The starting design is a 90-residue minibinder that rests its third and fourth helices against a helix-turn-helix transcriptional regulator from Chryseobacterium.

Target sequence: MDKVSRNRGRQLTLVRQIRVLSKTELSKKVSGLKSSDLTQFENGFKYIPEEKQKEIMKVLDWPFEFLDKRHSVEFLI

Starting design: SSEEEEKEIDKILDGIFGNKEGPVKKIKKLRKKGKKEEAEDLLEDTIGSLFSKFTGVMDELEDKNSEKLQKIFSKKFLKKFKKLVKEALS

Predicted structure:
Amino acid sequence: MDKVSRNRGRQLTLVRQIRVLSKTELSKKVSGLKSSDLTQFENGFKYIPEEKQKEIMKVLDWPFEFLDKRHSVEFLI
Amino acid sequence: SSEEEEKEIDKILDGIFGNKEGPVKKIKKLRKKGKKEEAEDLLEDTIGSLFSKFTGVMDELEDKNSEKLQKIFSKKFLKKFKKLVKEALS
């Protein structure tokens, strides 16, 4: 798993938890996504296609660009 | 009780944010001295530490199946977080 995918996994955990959505709840809102896929992606062990990542961030109502930013405060403020 | 649980959330938040006054002061001093890169590095470290603790607490609350406490903690954390960042950049 490459460095970009590992960073995006950590950022997804943060946004999902800010929105208070479990991995199970989130997976039900995105077609073809299992909660185990989220667990492995968030831990940096499995790739999720970028178009699926964009769908996930749309469900979380958060700019997709945040996944590539480690601690961007403009998205939180 | 729900009231006692909320008091525990407040104690956890105080523990998370209670030791950030020093880093915030240092960030402000570095910015005044024109040492912007050092200030940004310290801010990123401070934020990273806060988010690491946030995710740790949220994982514990999720394990307890407490969506209510997750919402309370997340809302209160973000309020304190925004105040801290605003102060550091002031």

Binder helix 3 lays Phe51, Phe54 and Met58 along a target helix bearing Leu14, Gln17 and Ile18. Helix 4 runs past the target's Ile18 and Val20 to Val73 and Leu76 in its C-terminal loop. All structures here are computed, and every binding outcome is a prediction from a modelled interface, not a measurement. Mutations are always in the binder, and the starting design is the first lead.

## Step 1: Phe51 and Met58

Computed against the current lead, phenylalanine 51 to arginine with methionine 58 to phenylalanine is strongly negative for binding. Phe51 lies against the target's Leu14, His71 and Leu76, and Met58 against its Gln17, but the mutant cannot be placed with confidence. A charge in a greasy patch or a rigid ring crowding Gln17 could be responsible. Both are dropped.

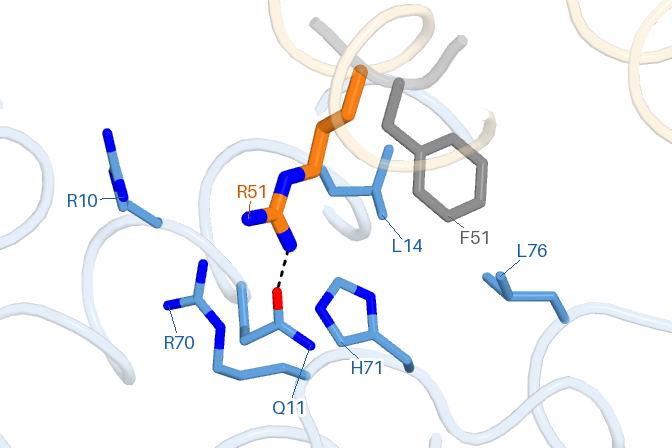
Phenylalanine 51 to arginine near the target's Leu14, His71 and Leu76, with the old side chain gray, the new one orange and target residues blue. Here and below, any dashes link polar atoms that lie close in one sampled model; only those that persist from model to model count as bonds in the text.

## Step 2: Ser74 and Lys82

Mutating serine 74 to valine and lysine 82 to arginine greatly boosts predicted affinity. Val74 trades serine's hydrogen bond to the target's Ile18 backbone for nonpolar contact with that residue, while binder Leu78 loosens its hold there. Where Lys82 only grazes the target, Arg82 hydrogen-bonds to the Leu76 backbone and leans on Ile77. Either change could supply the gain, and both are carried forward.

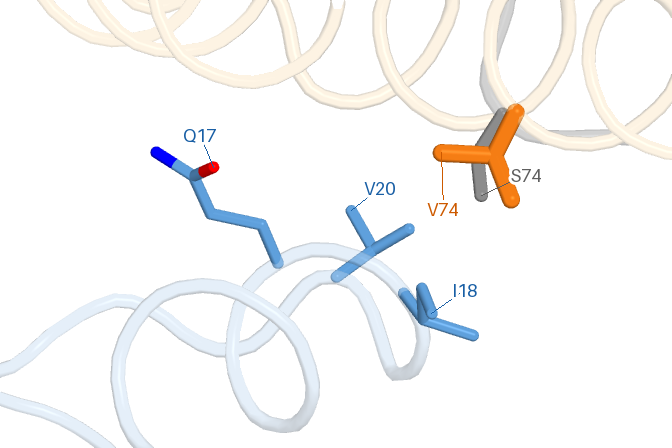
Serine 74 to valine beside the target's Gln17, Ile18 and Val20.

## Step 3: Asp59 and Gln70

The binder with aspartate 59 to threonine and glutamine 70 to tyrosine is predicted to underperform the current lead badly. Thr59 still hydrogen-bonds to the target's Gln17, and Tyr70 still meets its Val20. Binder Thr55 loses a hydrogen bond to Gln17 and gains contact with Leu14, which hardly explains so large a drop. Neither is kept.

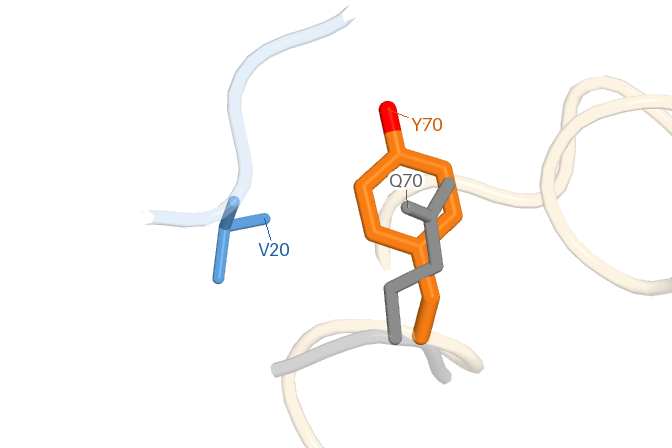
Glutamine 70 to tyrosine next to the target's Val20.

## Step 4: Phe51 and Leu78

Carrying phenylalanine 51 to histidine and leucine 78 to glutamine, the binder is essentially unchanged in predicted binding. His51 keeps the target's Leu14 and His71 but lets go of Leu76, and Gln78, like the leucine, only brushes Ile18. A smaller, more polar ring appears tolerable at 51. The lead stands.

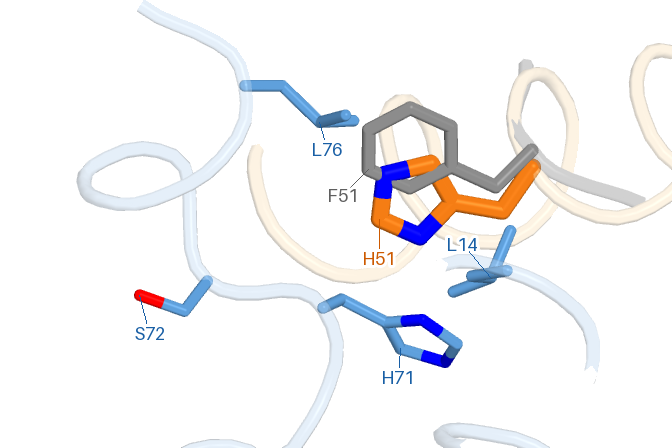
Phenylalanine 51 to histidine among the target's Leu14, His71 and Leu76.

## Step 5: Asp45 and Asp59

Swapped into the current lead, aspartate 45 to glutamate and aspartate 59 to leucine impair modelled binding. Glu45 retains the charge but not the salt bridge to the target's Arg70, so reach may matter. Leu59 cannot make aspartate's hydrogen bond to the target's Gln17. Either loss could be costly, and both aspartates stay.

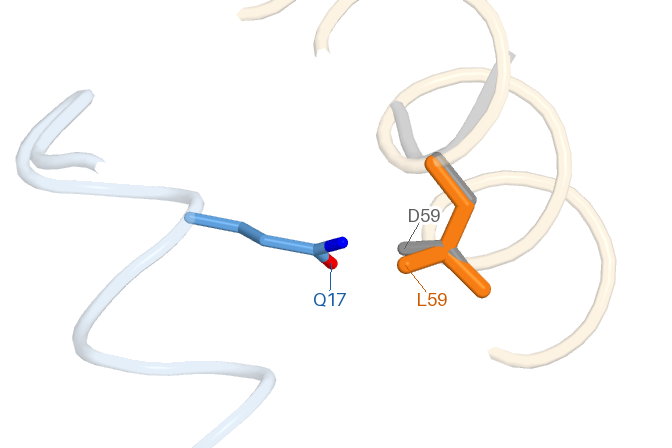
Aspartate 59 to leucine beside the target's Gln17.

## Step 6: Asp45 and Leu78

The way I read the prediction, aspartate 45 to asparagine with leucine 78 to glutamate is a loss for binding. Neutral Asn45 gives up the salt bridge to the target's Arg70, and binder Glu44 loses its own as well. Glu78 brings a charge near the target's nonpolar Ile18 and Ile77, with little contact in return. The pair is discarded.

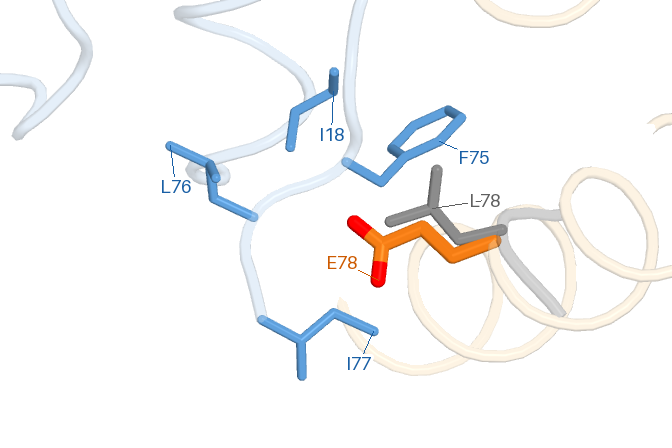
Leucine 78 to glutamate near the target's Ile18, Leu76 and Ile77.

## Step 7: Ile47 and Glu62

Isoleucine 47 to leucine with glutamate 62 to methionine computes as flat for binding against the current lead. Leu47 has less contact with the target's His71. Met62 gives up a salt bridge to the target's Arg16 but spreads across Gln17, Val20, Leu21 and Ser22, perhaps compensating through packing. The lead is unchanged.

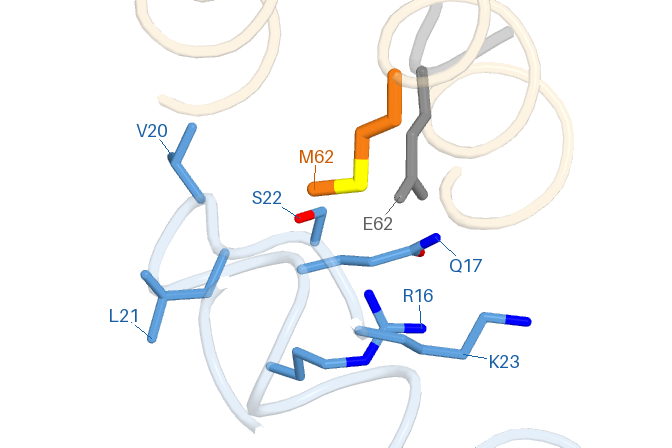
Glutamate 62 to methionine by the target's Arg16, Gln17, Val20, Leu21 and Ser22.

## Step 8: Phe54 and Val74

The mutations phenylalanine 54 to tryptophan and valine 74 to tyrosine severely compromise predicted affinity. Both original residues touch the target's Ile18, and Phe54 also covers Leu14 and Gln17. No reliable binding mode emerges for the mutant, plausibly because the larger rings overfill this shared space. Neither goes forward.

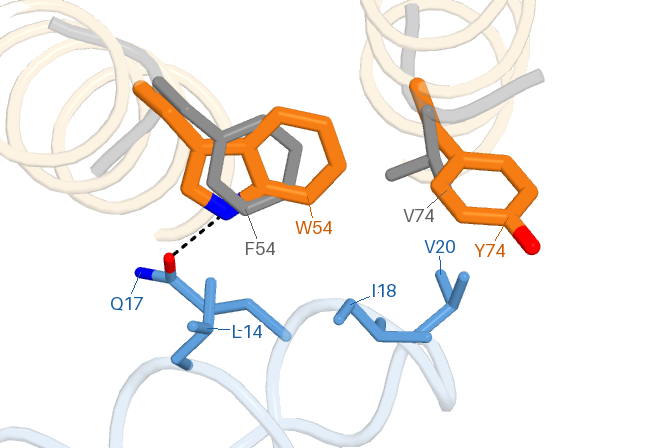
Phenylalanine 54 to tryptophan and valine 74 to tyrosine around the target's Leu14, Gln17, Ile18 and Val20.

## Step 9: Glu67 and Leu78

With glutamate 67 to serine and leucine 78 to glutamate, the binder is expected to underperform the current lead. Ser67 removes a like charge near the target's Glu25, which should help, while Glu78 only skims Ile18. Glu78 also appears in step 6, so I suspect its charge, although it is never tested alone. Both are rejected.

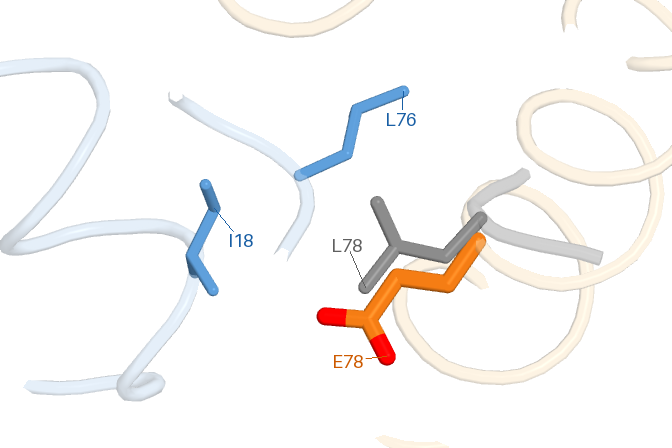
Leucine 78 to glutamate near the target's Ile18 and Leu76.

## Step 10: Phe54 and Glu62

Carrying phenylalanine 54 to valine and glutamate 62 to glutamine, the binder is heavily impaired in modelled binding. Its placement becomes uncertain. Valine probably cannot fill the ring's space over the target's Leu14, Gln17 and Ile18, and glutamine cannot form the salt bridge to Arg16. Since step 7 tolerates losing that bridge, position 54 is the likelier cause. The lead stands.

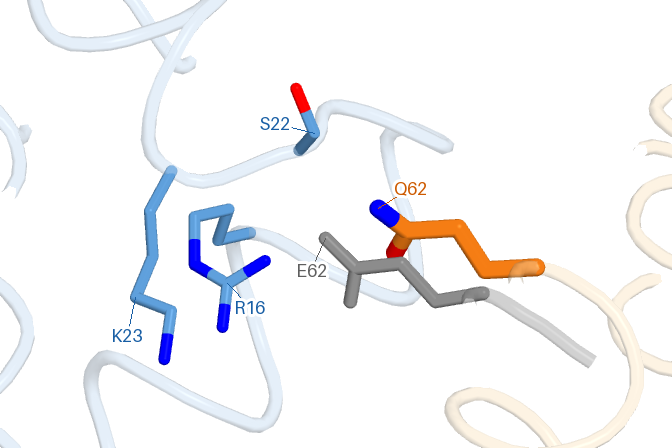
Glutamate 62 to glutamine near the target's Arg16, Ser22 and Lys23.

## Step 11: Phe51 and Arg82

Introduced together, phenylalanine 51 to serine and arginine 82 to alanine leave predicted binding about the same. Ser51 retains only the target's Leu14, and Ala82 loses Leu76 and Ile77. The contacts do not explain this tolerance, but it hints that Val74 matters more than Arg82 in step 2. Neither mutation is adopted.

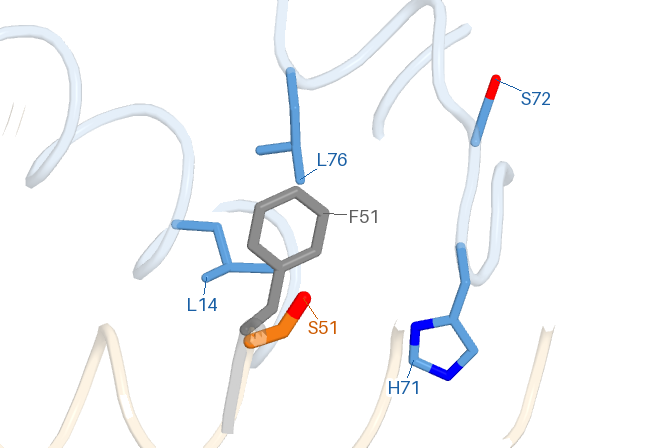
Phenylalanine 51 to serine by the target's Leu14, His71 and Leu76.

## Step 12: Ile47 and Phe51

As I see it, isoleucine 47 to alanine with phenylalanine 51 to tyrosine is a predicted gain for binding. Tyr51 keeps phenylalanine's contacts and adds a hydrogen bond to the target's Ser72 backbone. Ala47 retreats from the target's His71, perhaps letting that loop settle, and binder Leu43 and Phe81 now reach Val73. Binder Glu44 and Thr55 lose their bonds to the target's Arg70 and Gln17, respectively. Both mutations enter the lead.

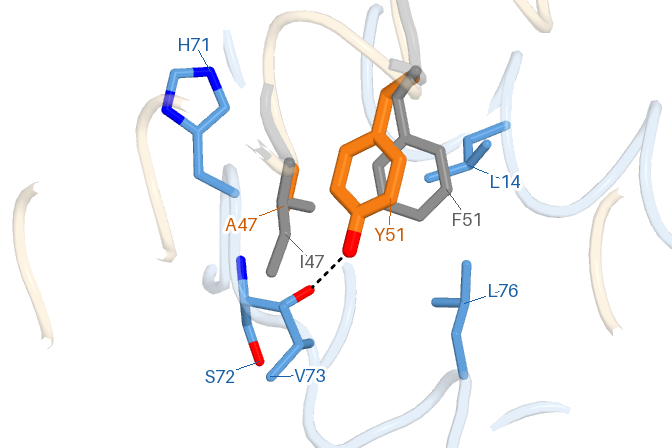
Phenylalanine 51 to tyrosine and isoleucine 47 to alanine beside the target's Leu14, His71, Ser72, Val73 and Leu76.

## Step 13: Gly48 and Val74

Computed against the current lead, glycine 48 to histidine with valine 74 to methionine is negative for binding. Glycine has almost no contact, whereas His48 hydrogen-bonds to the target's Ser72, as binder Glu44 now does. However, binder Tyr51 loses its Ser72 bond and His71 contact, and Met74 keeps the target's Ile18 but loses Val20. The new bonds apparently do not repay these losses, and the pair is dropped.

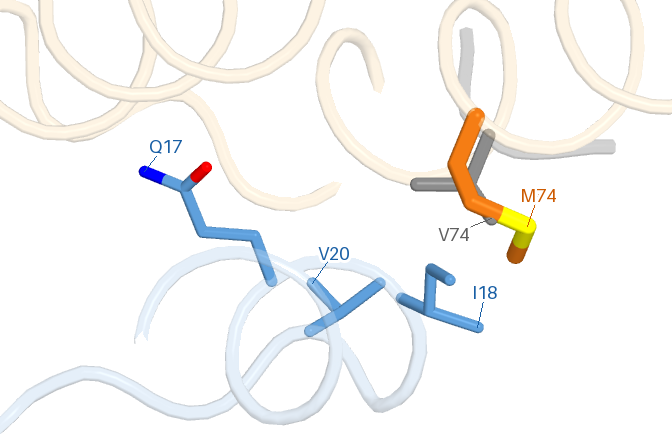
Valine 74 to methionine beside the target's Gln17, Ile18 and Val20.

## Step 14: Glu62 and Lys71

The glutamate 62 to arginine and lysine 71 to threonine mutations compromise predicted affinity. Arg62 forfeits the salt bridge to the target's Arg16 and a hydrogen bond to Gln17, and its positive charge may repel Arg16. The shorter Thr71 largely loses the target's Val20. Neither is retained.

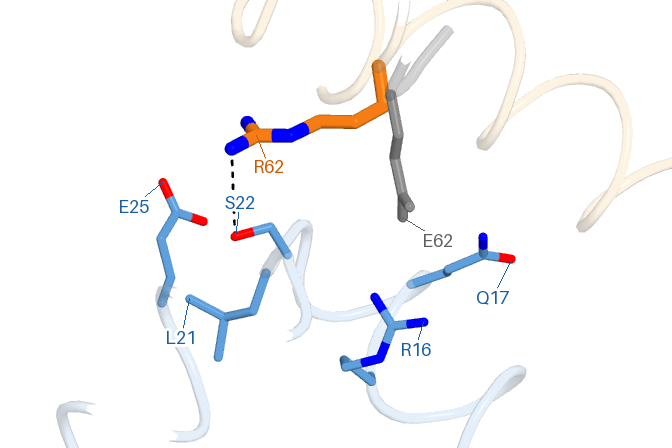
Glutamate 62 to arginine near the target's Arg16, Gln17 and Ser22.

## Step 15: Met58 and Lys71

The binder with methionine 58 to threonine and lysine 71 to isoleucine roughly matches the current lead in the model. Thr58 still meets the target's Gln17 and Ile71 its Val20, while binder Gln70 gains a hydrogen bond to the Gln17 backbone. Preserving contact seems sufficient here. The lead is unchanged.

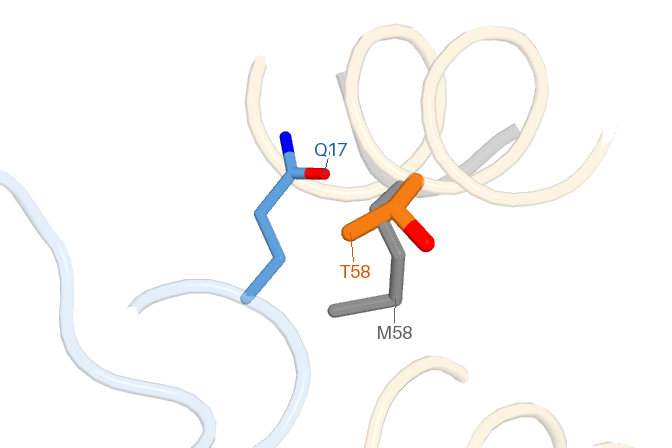
Methionine 58 to threonine against the target's Gln17.

## Step 16: Tyr51 and Gln70

Swapped into the current lead, tyrosine 51 to phenylalanine and glutamine 70 to glutamate impair predicted binding. Phe51 loses the bond to the target's Ser72 and contact with His71, while Glu70 stays on Val20 but adds a charge. This fits a useful role for the tyrosine hydroxyl without isolating it. Both are discarded.

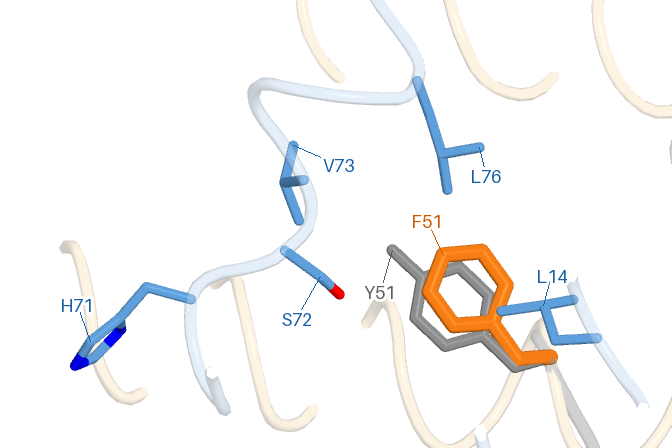
Tyrosine 51 to phenylalanine near the target's Leu14, His71, Ser72 and Leu76.

## What the target wants

The best design comes from step 12 and carries Ala47, Tyr51, Val74 and Arg82. It has a confidently modelled interface and is predicted to bind far better than the start.

Final design: SSEEEEKEIDKILDGIFGNKEGPVKKIKKLRKKGKKEEAEDLLEDTAGSLYSKFTGVMDELEDKNSEKLQKIFVKKFLKKFRKLVKEALS

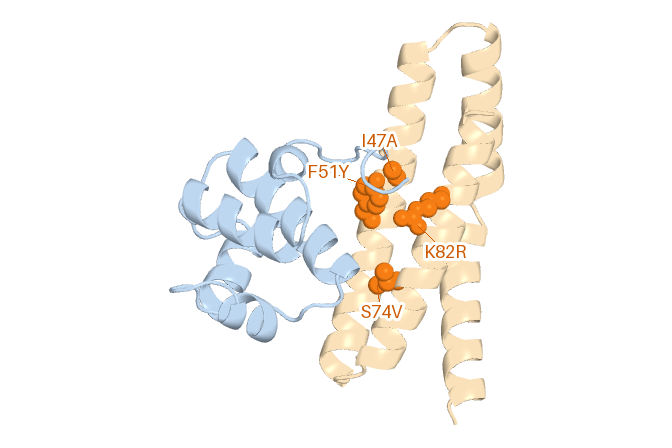
The final complex, with the target pale blue, the binder pale orange and side chains that differ from the start as orange spheres.

Every mutation comes paired, so single-position preferences are inferences. The predictions favor a snug nonpolar core on the target's Leu14, Ile18 and Val20, with phenylalanine at binder position 54 and compact valine at 74. At the target's C-terminal loop they favor Tyr51, alongside a small residue at 47, bonding to the Ser72 backbone, with binder Leu43, Phe81 and Val85 covering Val73 to Ile77. Arg82 adds a backbone bond but may be dispensable.

Around that core, the models favor keeping binder Asp59 for the target's Gln17, Asp45 toward Arg70, and either glutamate near Arg16 or a well-packed methionine at 62. Binder position 70 fares best as glutamine, and 71 appears to need enough reach for the target's Val20. The changes to avoid, by these predictions, are resizing Phe54, enlarging Val74, adding bulk at 48, and placing arginine at 51 or 62 or glutamate at 78.